A binder for this site on a bacterial 3D domain-containing protein from the Bacillales has a mixed surface to cover. Nonpolar side chains on the target's strands lie close to charged loops and backbone groups, so the binder must shield the first from water without stranding the others. The structures and binding outcomes described here are computed, and none has been measured.

Target sequence: MWASFEITAYTAGKESTGKEPGDPGYGITASGKPVRPNHTIAVDWAVIPAGSIVKIEGLEPYYVVEDVGSDIKGNRIDIYMPELGDALQFGRQKRRVWIMKH

Starting binder, a 91-residue minibinder: SRILTDEELEELFEEAEEFLEVMREVLKKKGVSDKEIESLIEKLREFARENIKTKDQYYDFAYQAIEFVSEGKLKFDEEDRKKFKKALGLQ

A model of the two together, with the target as the first chain:
Amino acid sequence: MWASFEITAYTAGKESTGKEPGDPGYGITASGKPVRPNHTIAVDWAVIPAGSIVKIEGLEPYYVVEDVGSDIKGNRIDIYMPELGDALQFGRQKRRVWIMKH
Amino acid sequence: SRILTDEELEELFEEAEEFLEVMREVLKKKGVSDKEIESLIEKLREFARENIKTKDQYYDFAYQAIEFVSEGKLKFDEEDRKKFKKALGLQ
């Protein structure tokens, strides 16, 4: 079940979501759960169902599909990162993924 | 195949130590840190609490988890599944 995905990173801040701490819905995913570091990813749920666990080759965490994004379609994953500097340093990468679908 | 109560589900999750030990061994051999092993186990428990309602669903989920962490190297045929069910007291 290896597949190649284009992978980026996002934050909860206004640079990614237009929201700031204290705003309604700040840091809340499409699944209704809060964003969590080393856990939350946004994907196209038609490609990987919500709740699926994903291993991204070369990255230590096991991620959980909990979020969506308007530009996150097809074989694309967006990793939640709490710090803007880390998200910018991650950039855009192509990696294989292994998926436990649920 | 009957729907379990929350208390029965928590007891089932606590009694699944043999599955957890297999997963820990596989992950350790792959070089996954202890911190990430326990993090993954907790993610699996969270999913199970939210989505699993029967013993059969839990058992199938446990097998899928082991196949997942082994990247398909450990697979369970029907006889293996019967053996694990009996050993774990899951009928």

The binder meets the target mainly through its second and third helices. Each variant is built on the baseline, the best design so far, and compared with it.

The first mutation is A65→G, in the binder's third helix, where alanine rests on target M100. Predicted binding moves sharply downward, and the starting design remains the baseline. No reliable bound arrangement emerges. Glycine removes the methyl group and favors a helix less, and either change could be responsible.

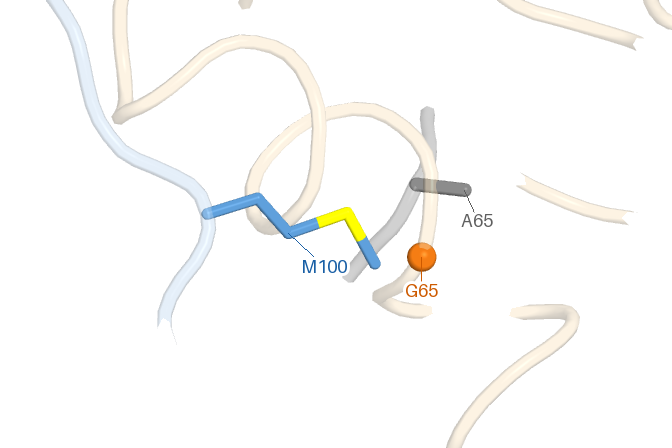
A65→G near target M100, overlaid on the earlier pose, with the old side chain gray, the new one orange and target residues blue. Only one of the repeated predictions is pictured each time, with dashes for its possible hydrogen bonds; the text follows the consensus of the predictions, so the two can differ.

F47→Q replaces a second-helix ring that lies against target G51 and H102. Predicted affinity stands above that of the baseline, and the mutation is carried forward. Glutamine keeps G51 and exchanges H102 for I53. A slimmer, neutral polar side chain may fit this strand edge more comfortably.

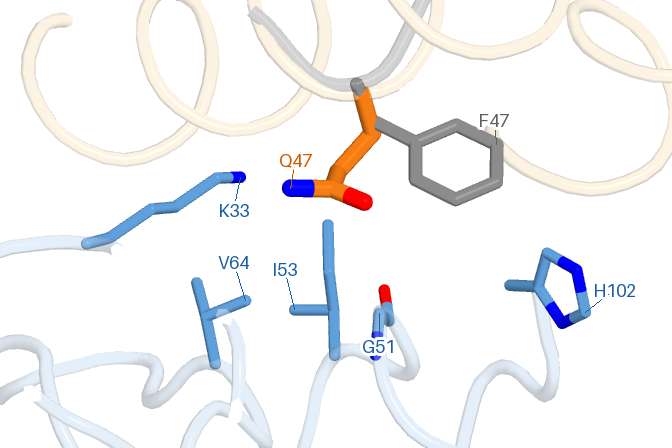
F47→Q with target G51, I53 and H102.

F68→I alters a third-helix residue that spans target I53, Y62, W98, I99 and M100, with a backbone hydrogen bond to W98. Modeling suggests a large loss of affinity. Isoleucine retains the packing on W98 through M100 but gives up I53, Y62 and the hydrogen bond. It is probably too short to bridge the patch.

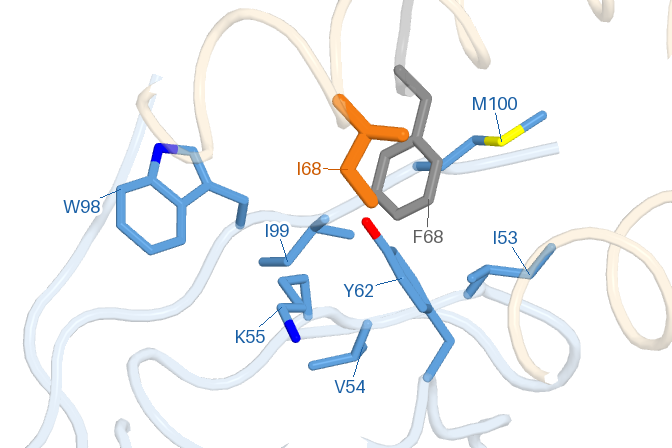
F68→I with target I53, Y62, W98, I99 and M100.

In K30→T + L44→I + F61→L, the original lysine grazes target Y62, the leucine sits on I53 and M100, and the phenylalanine on M100. Following these mutations, predicted binding is reduced. T30 has no lasting contact, I44 only brushes I53, and L61 touches M100 and H102. Poorer packing at 44 is a plausible cause, though it is not isolated.

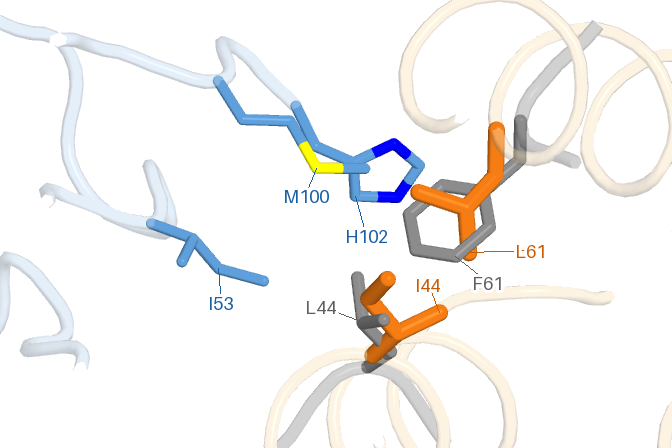
L44→I + F61→L with target I53, M100 and H102.

N51→F enlarges a second-helix residue that touches target H102. The computed effect is roughly neutral, and the baseline stays. The ring also rests on H102, apparently adding little by itself.

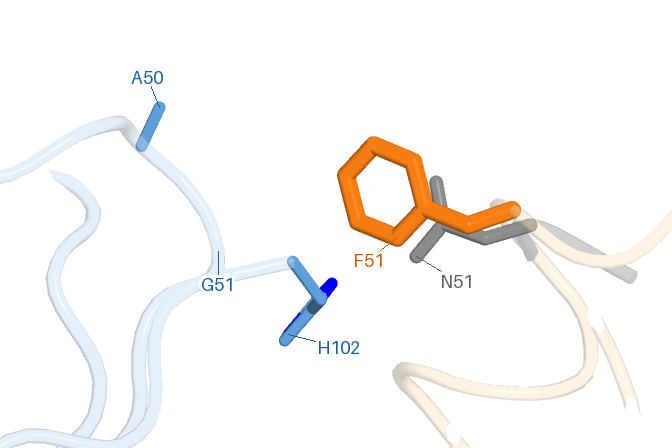
N51→F with target A50, G51 and H102.

G72→A adds a methyl group where the third helix skims target W98. Against the baseline, it likely ties on binding and is not kept. Alanine does pack on W98, but the added contact may be too small to matter.

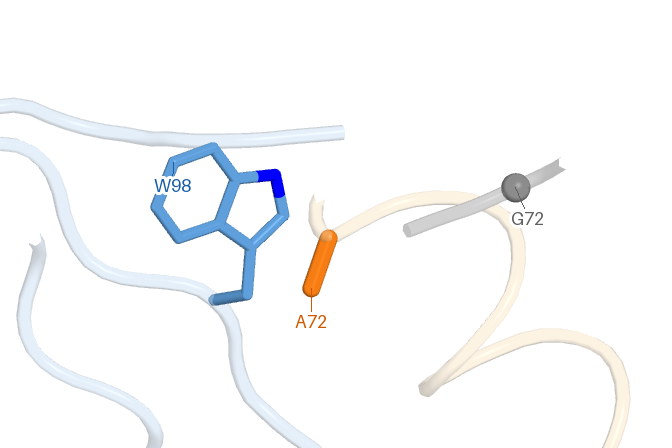
G72→A beside target W98, with the old binder overlaid on the new pose.

F68→M returns to the ring that spans the target's nonpolar patch. The predicted direction for binding is steeply downward. Methionine reaches I53, Y62, W98 and M100, missing I99 and the hydrogen bond. Together with the isoleucine result, this suggests that reach and hydrophobicity are insufficient, and that the ring's flat, rigid shape matters.

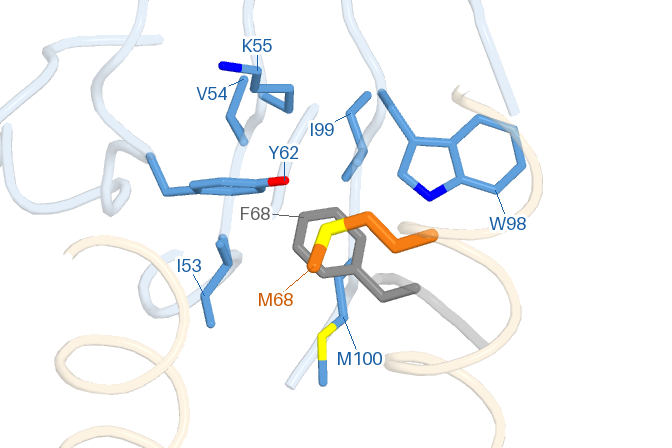
F68→M with target I53, Y62, W98, I99 and M100.

S33→A + K43→L + Q64→W changes a loop serine hydrogen-bonded to target E60, a second-helix lysine bonded to the backbone of N38 and Y62, and a third-helix glutamine grazing M100 and K101. Computed affinity stands far below the baseline's. The complex cannot be modeled with confidence. Lost hydrogen bonds or added bulk could contribute, but the mutations cannot be judged separately.

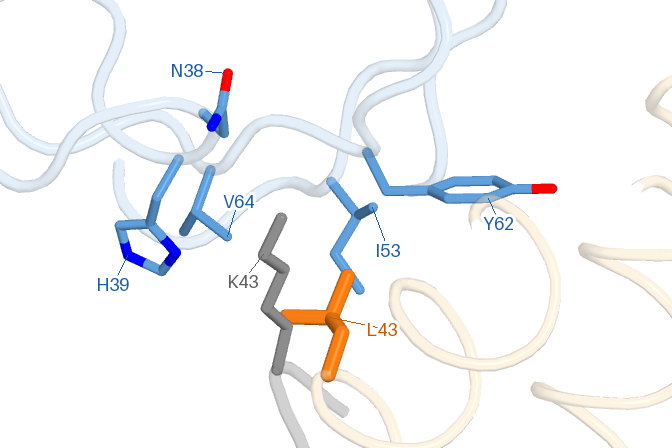
K43→L with target N38, H39, I53, Y62 and V64.

L40→M changes a second-helix residue resting on target Y62. Modeling suggests that the binder loses much of its affinity. Methionine adds contact with I53, but binder L44 leaves I53, and binder F68 and E71 lose interactions with W98. The longer chain may disturb how both helices sit.

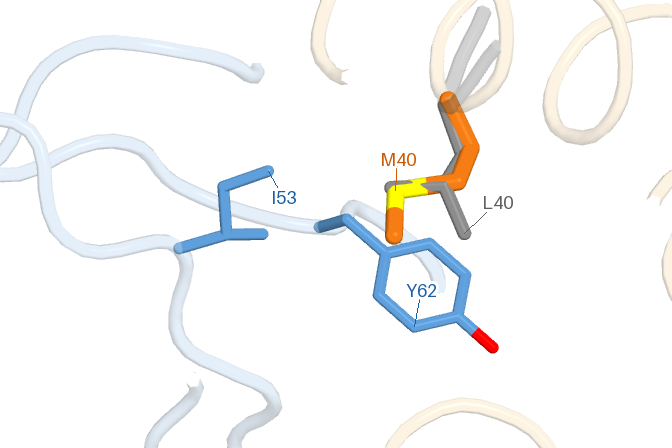
L40→M with target I53 and Y62.

F76→L lies in a binder loop with no persistent target contact. Predicted binding is enhanced, and the variant becomes the baseline. Leucine also stays clear of the target. Elsewhere, binder E36 pairs with target K55, and binder S39 bonds to the backbone of Y62. Both also appear with F68→I, so the contacts do not explain the gain.

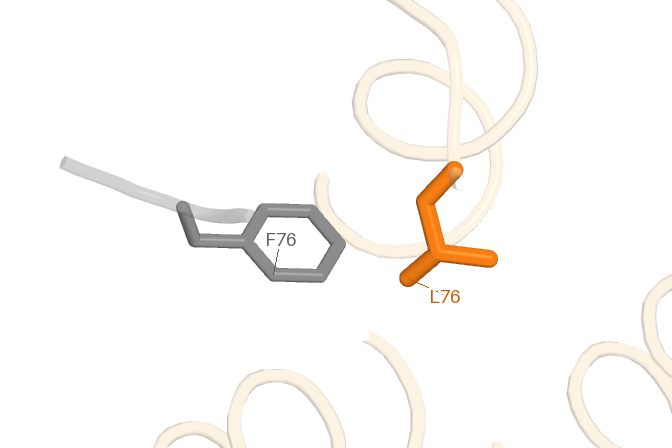
F76→L, with the old binder overlaid on the new pose and no target residue close enough to draw.

In N51→T + Q64→L + A65→L, the asparagine lightly touches target H102, while the glutamine and alanine lie against M100. The computed effect on binding is strongly unfavorable. No dependable pose is found. Leucine may overfill the space at 65, although its companions could equally be responsible.

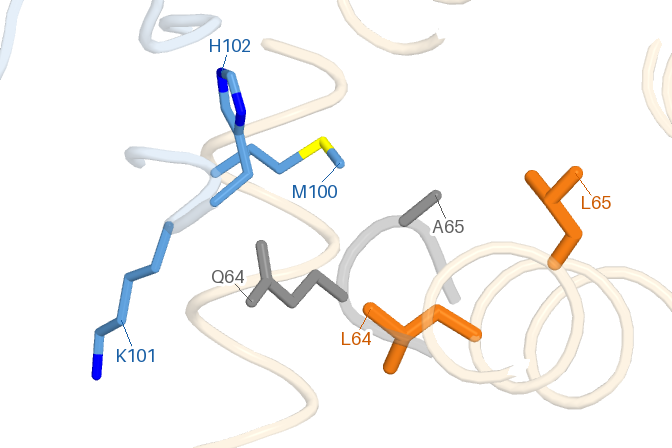
Q64→L + A65→L near target M100, K101 and H102, overlaid on the earlier pose.

E36→K reverses a second-helix charge that forms a salt bridge with target K55 and lies against Y62. Against the baseline, it likely loses heavily on binding. Lysine keeps Y62 but brings positive charge close to K55, presumably turning attraction into repulsion.

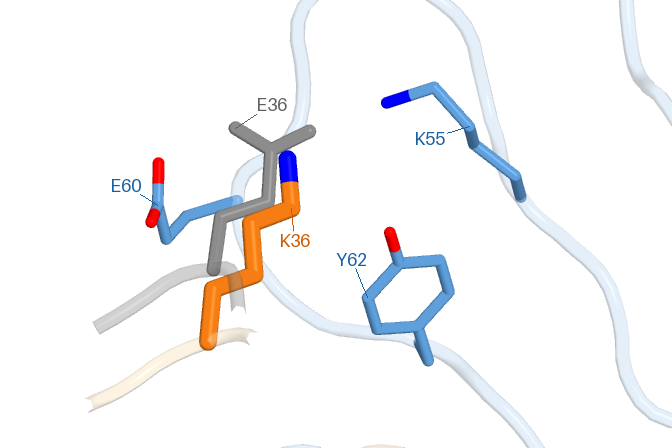
E36→K with target K55, E60 and Y62.

K43→W replaces the lysine that bonds to the backbone of target N38 and Y62 and packs on H39, I53 and V64. Predicted binding moves far downward. The model settles on no convincing complex, perhaps because the rigid indole cannot fit where a flexible chain does.

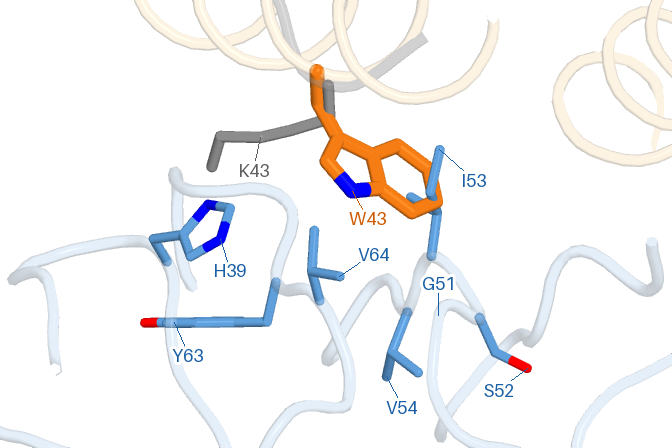
K43→W near target H39, I53 and V64, overlaid on the earlier pose.

K43→A + N51→F + Q64→K changes that same lysine, the asparagine skimming target H102 and the glutamine on M100. Predicted affinity stands above the baseline's, and all three mutations are carried forward. A43 touches only I53, F51 covers G51 and H102, and K64 stays on M100. Binder Q47 gains a hydrogen bond to the M100 backbone and packing on H102. No single mutation can take the credit, and N51→F alone is neutral in an earlier baseline. Still, the hydrogen bonds of K43 appear dispensable here, which points to bulk as tryptophan's difficulty.

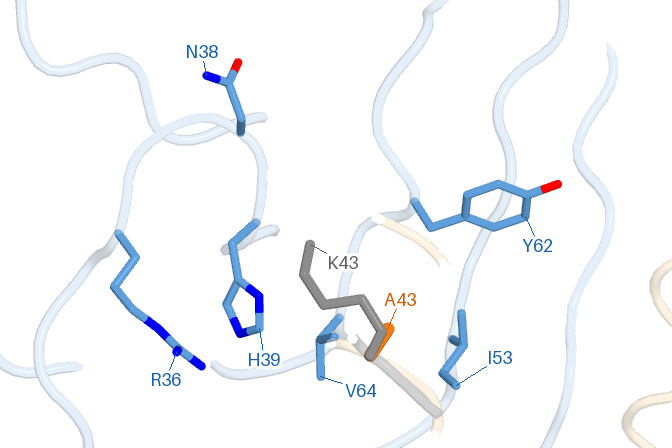
K43→A with target N38, H39, I53, Y62 and V64.

Q47→R replaces a glutamine that now bonds to the backbone of target G51 and M100 and packs on I53 and H102. Modeling suggests that the binder loses affinity. Arginine bonds to G51 and H102 but gives up M100 and I53, while binder F51 loses contact with G51. Like the original phenylalanine, it may be too large for this spot.

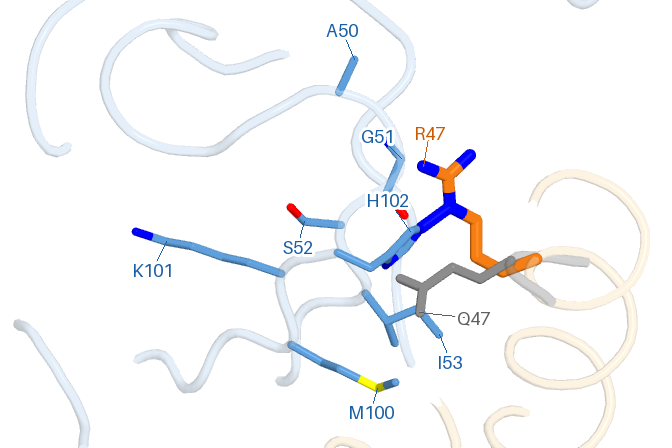
Q47→R with target G51, I53, M100 and H102.

E36→F substitutes a ring for the glutamate that pairs with target K55 and touches Y62. Predicted binding is greatly reduced, and the baseline stands. The ring lies on N38, E60 and P61, while the salt bridge and the hydrogen bond from binder S39 disappear. As with lysine, losing the negative charge is a likely cause.

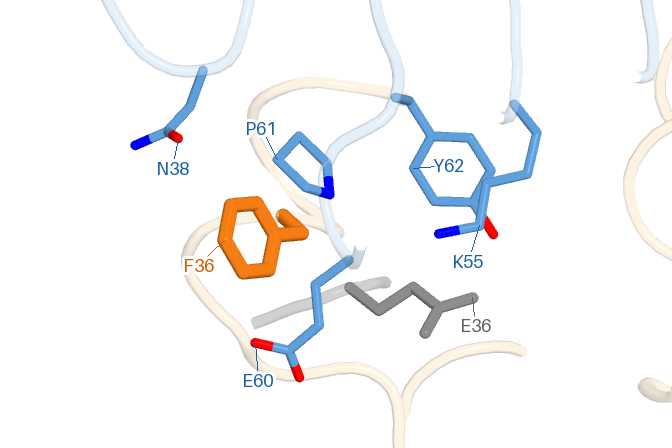
E36→F with target N38, K55, E60, P61 and Y62.

The best design overall carries K43→A + F47→Q + N51→F + Q64→K + F76→L. Its interface is modeled with confidence, and its predicted binding is far better than that of the starting binder.

Final sequence: SRILTDEELEELFEEAEEFLEVMREVLKKKGVSDKEIESLIEALREQAREFIKTKDQYYDFAYKAIEFVSEGKLKLDEEDRKKFKKALGLQ

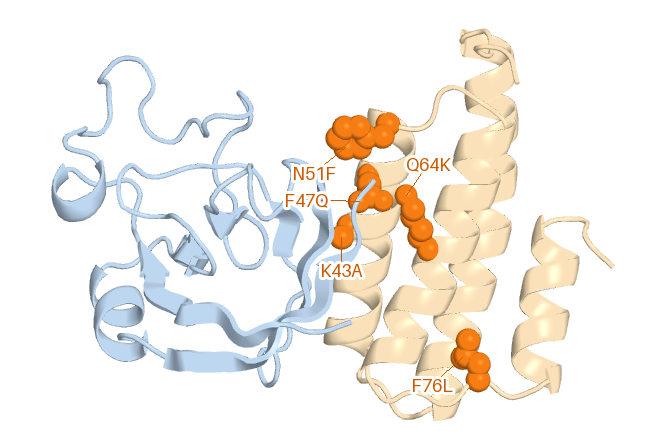
The final complex, with the target pale blue, the binder pale orange and the mutated side chains as orange spheres.

For this target, the predictions favor closely fitted nonpolar side chains over its I53, Y62, W98 and M100. On the binder, that means an aromatic ring at 68, leucine at 40, alanine at 65 and, less certainly, leucine at 44. Around this core, they favor glutamate at 36 facing target K55, and glutamine at 47 to meet the backbone of target G51 and M100. Leucine at 76 helps for reasons that remain unclear, while A43, F51 and K64 are supported only as a set. The predictions argue against aliphatic substitutes at 68, methionine at 40, glycine at 65, large side chains at 43 or 47, and removing or reversing the charge at 36.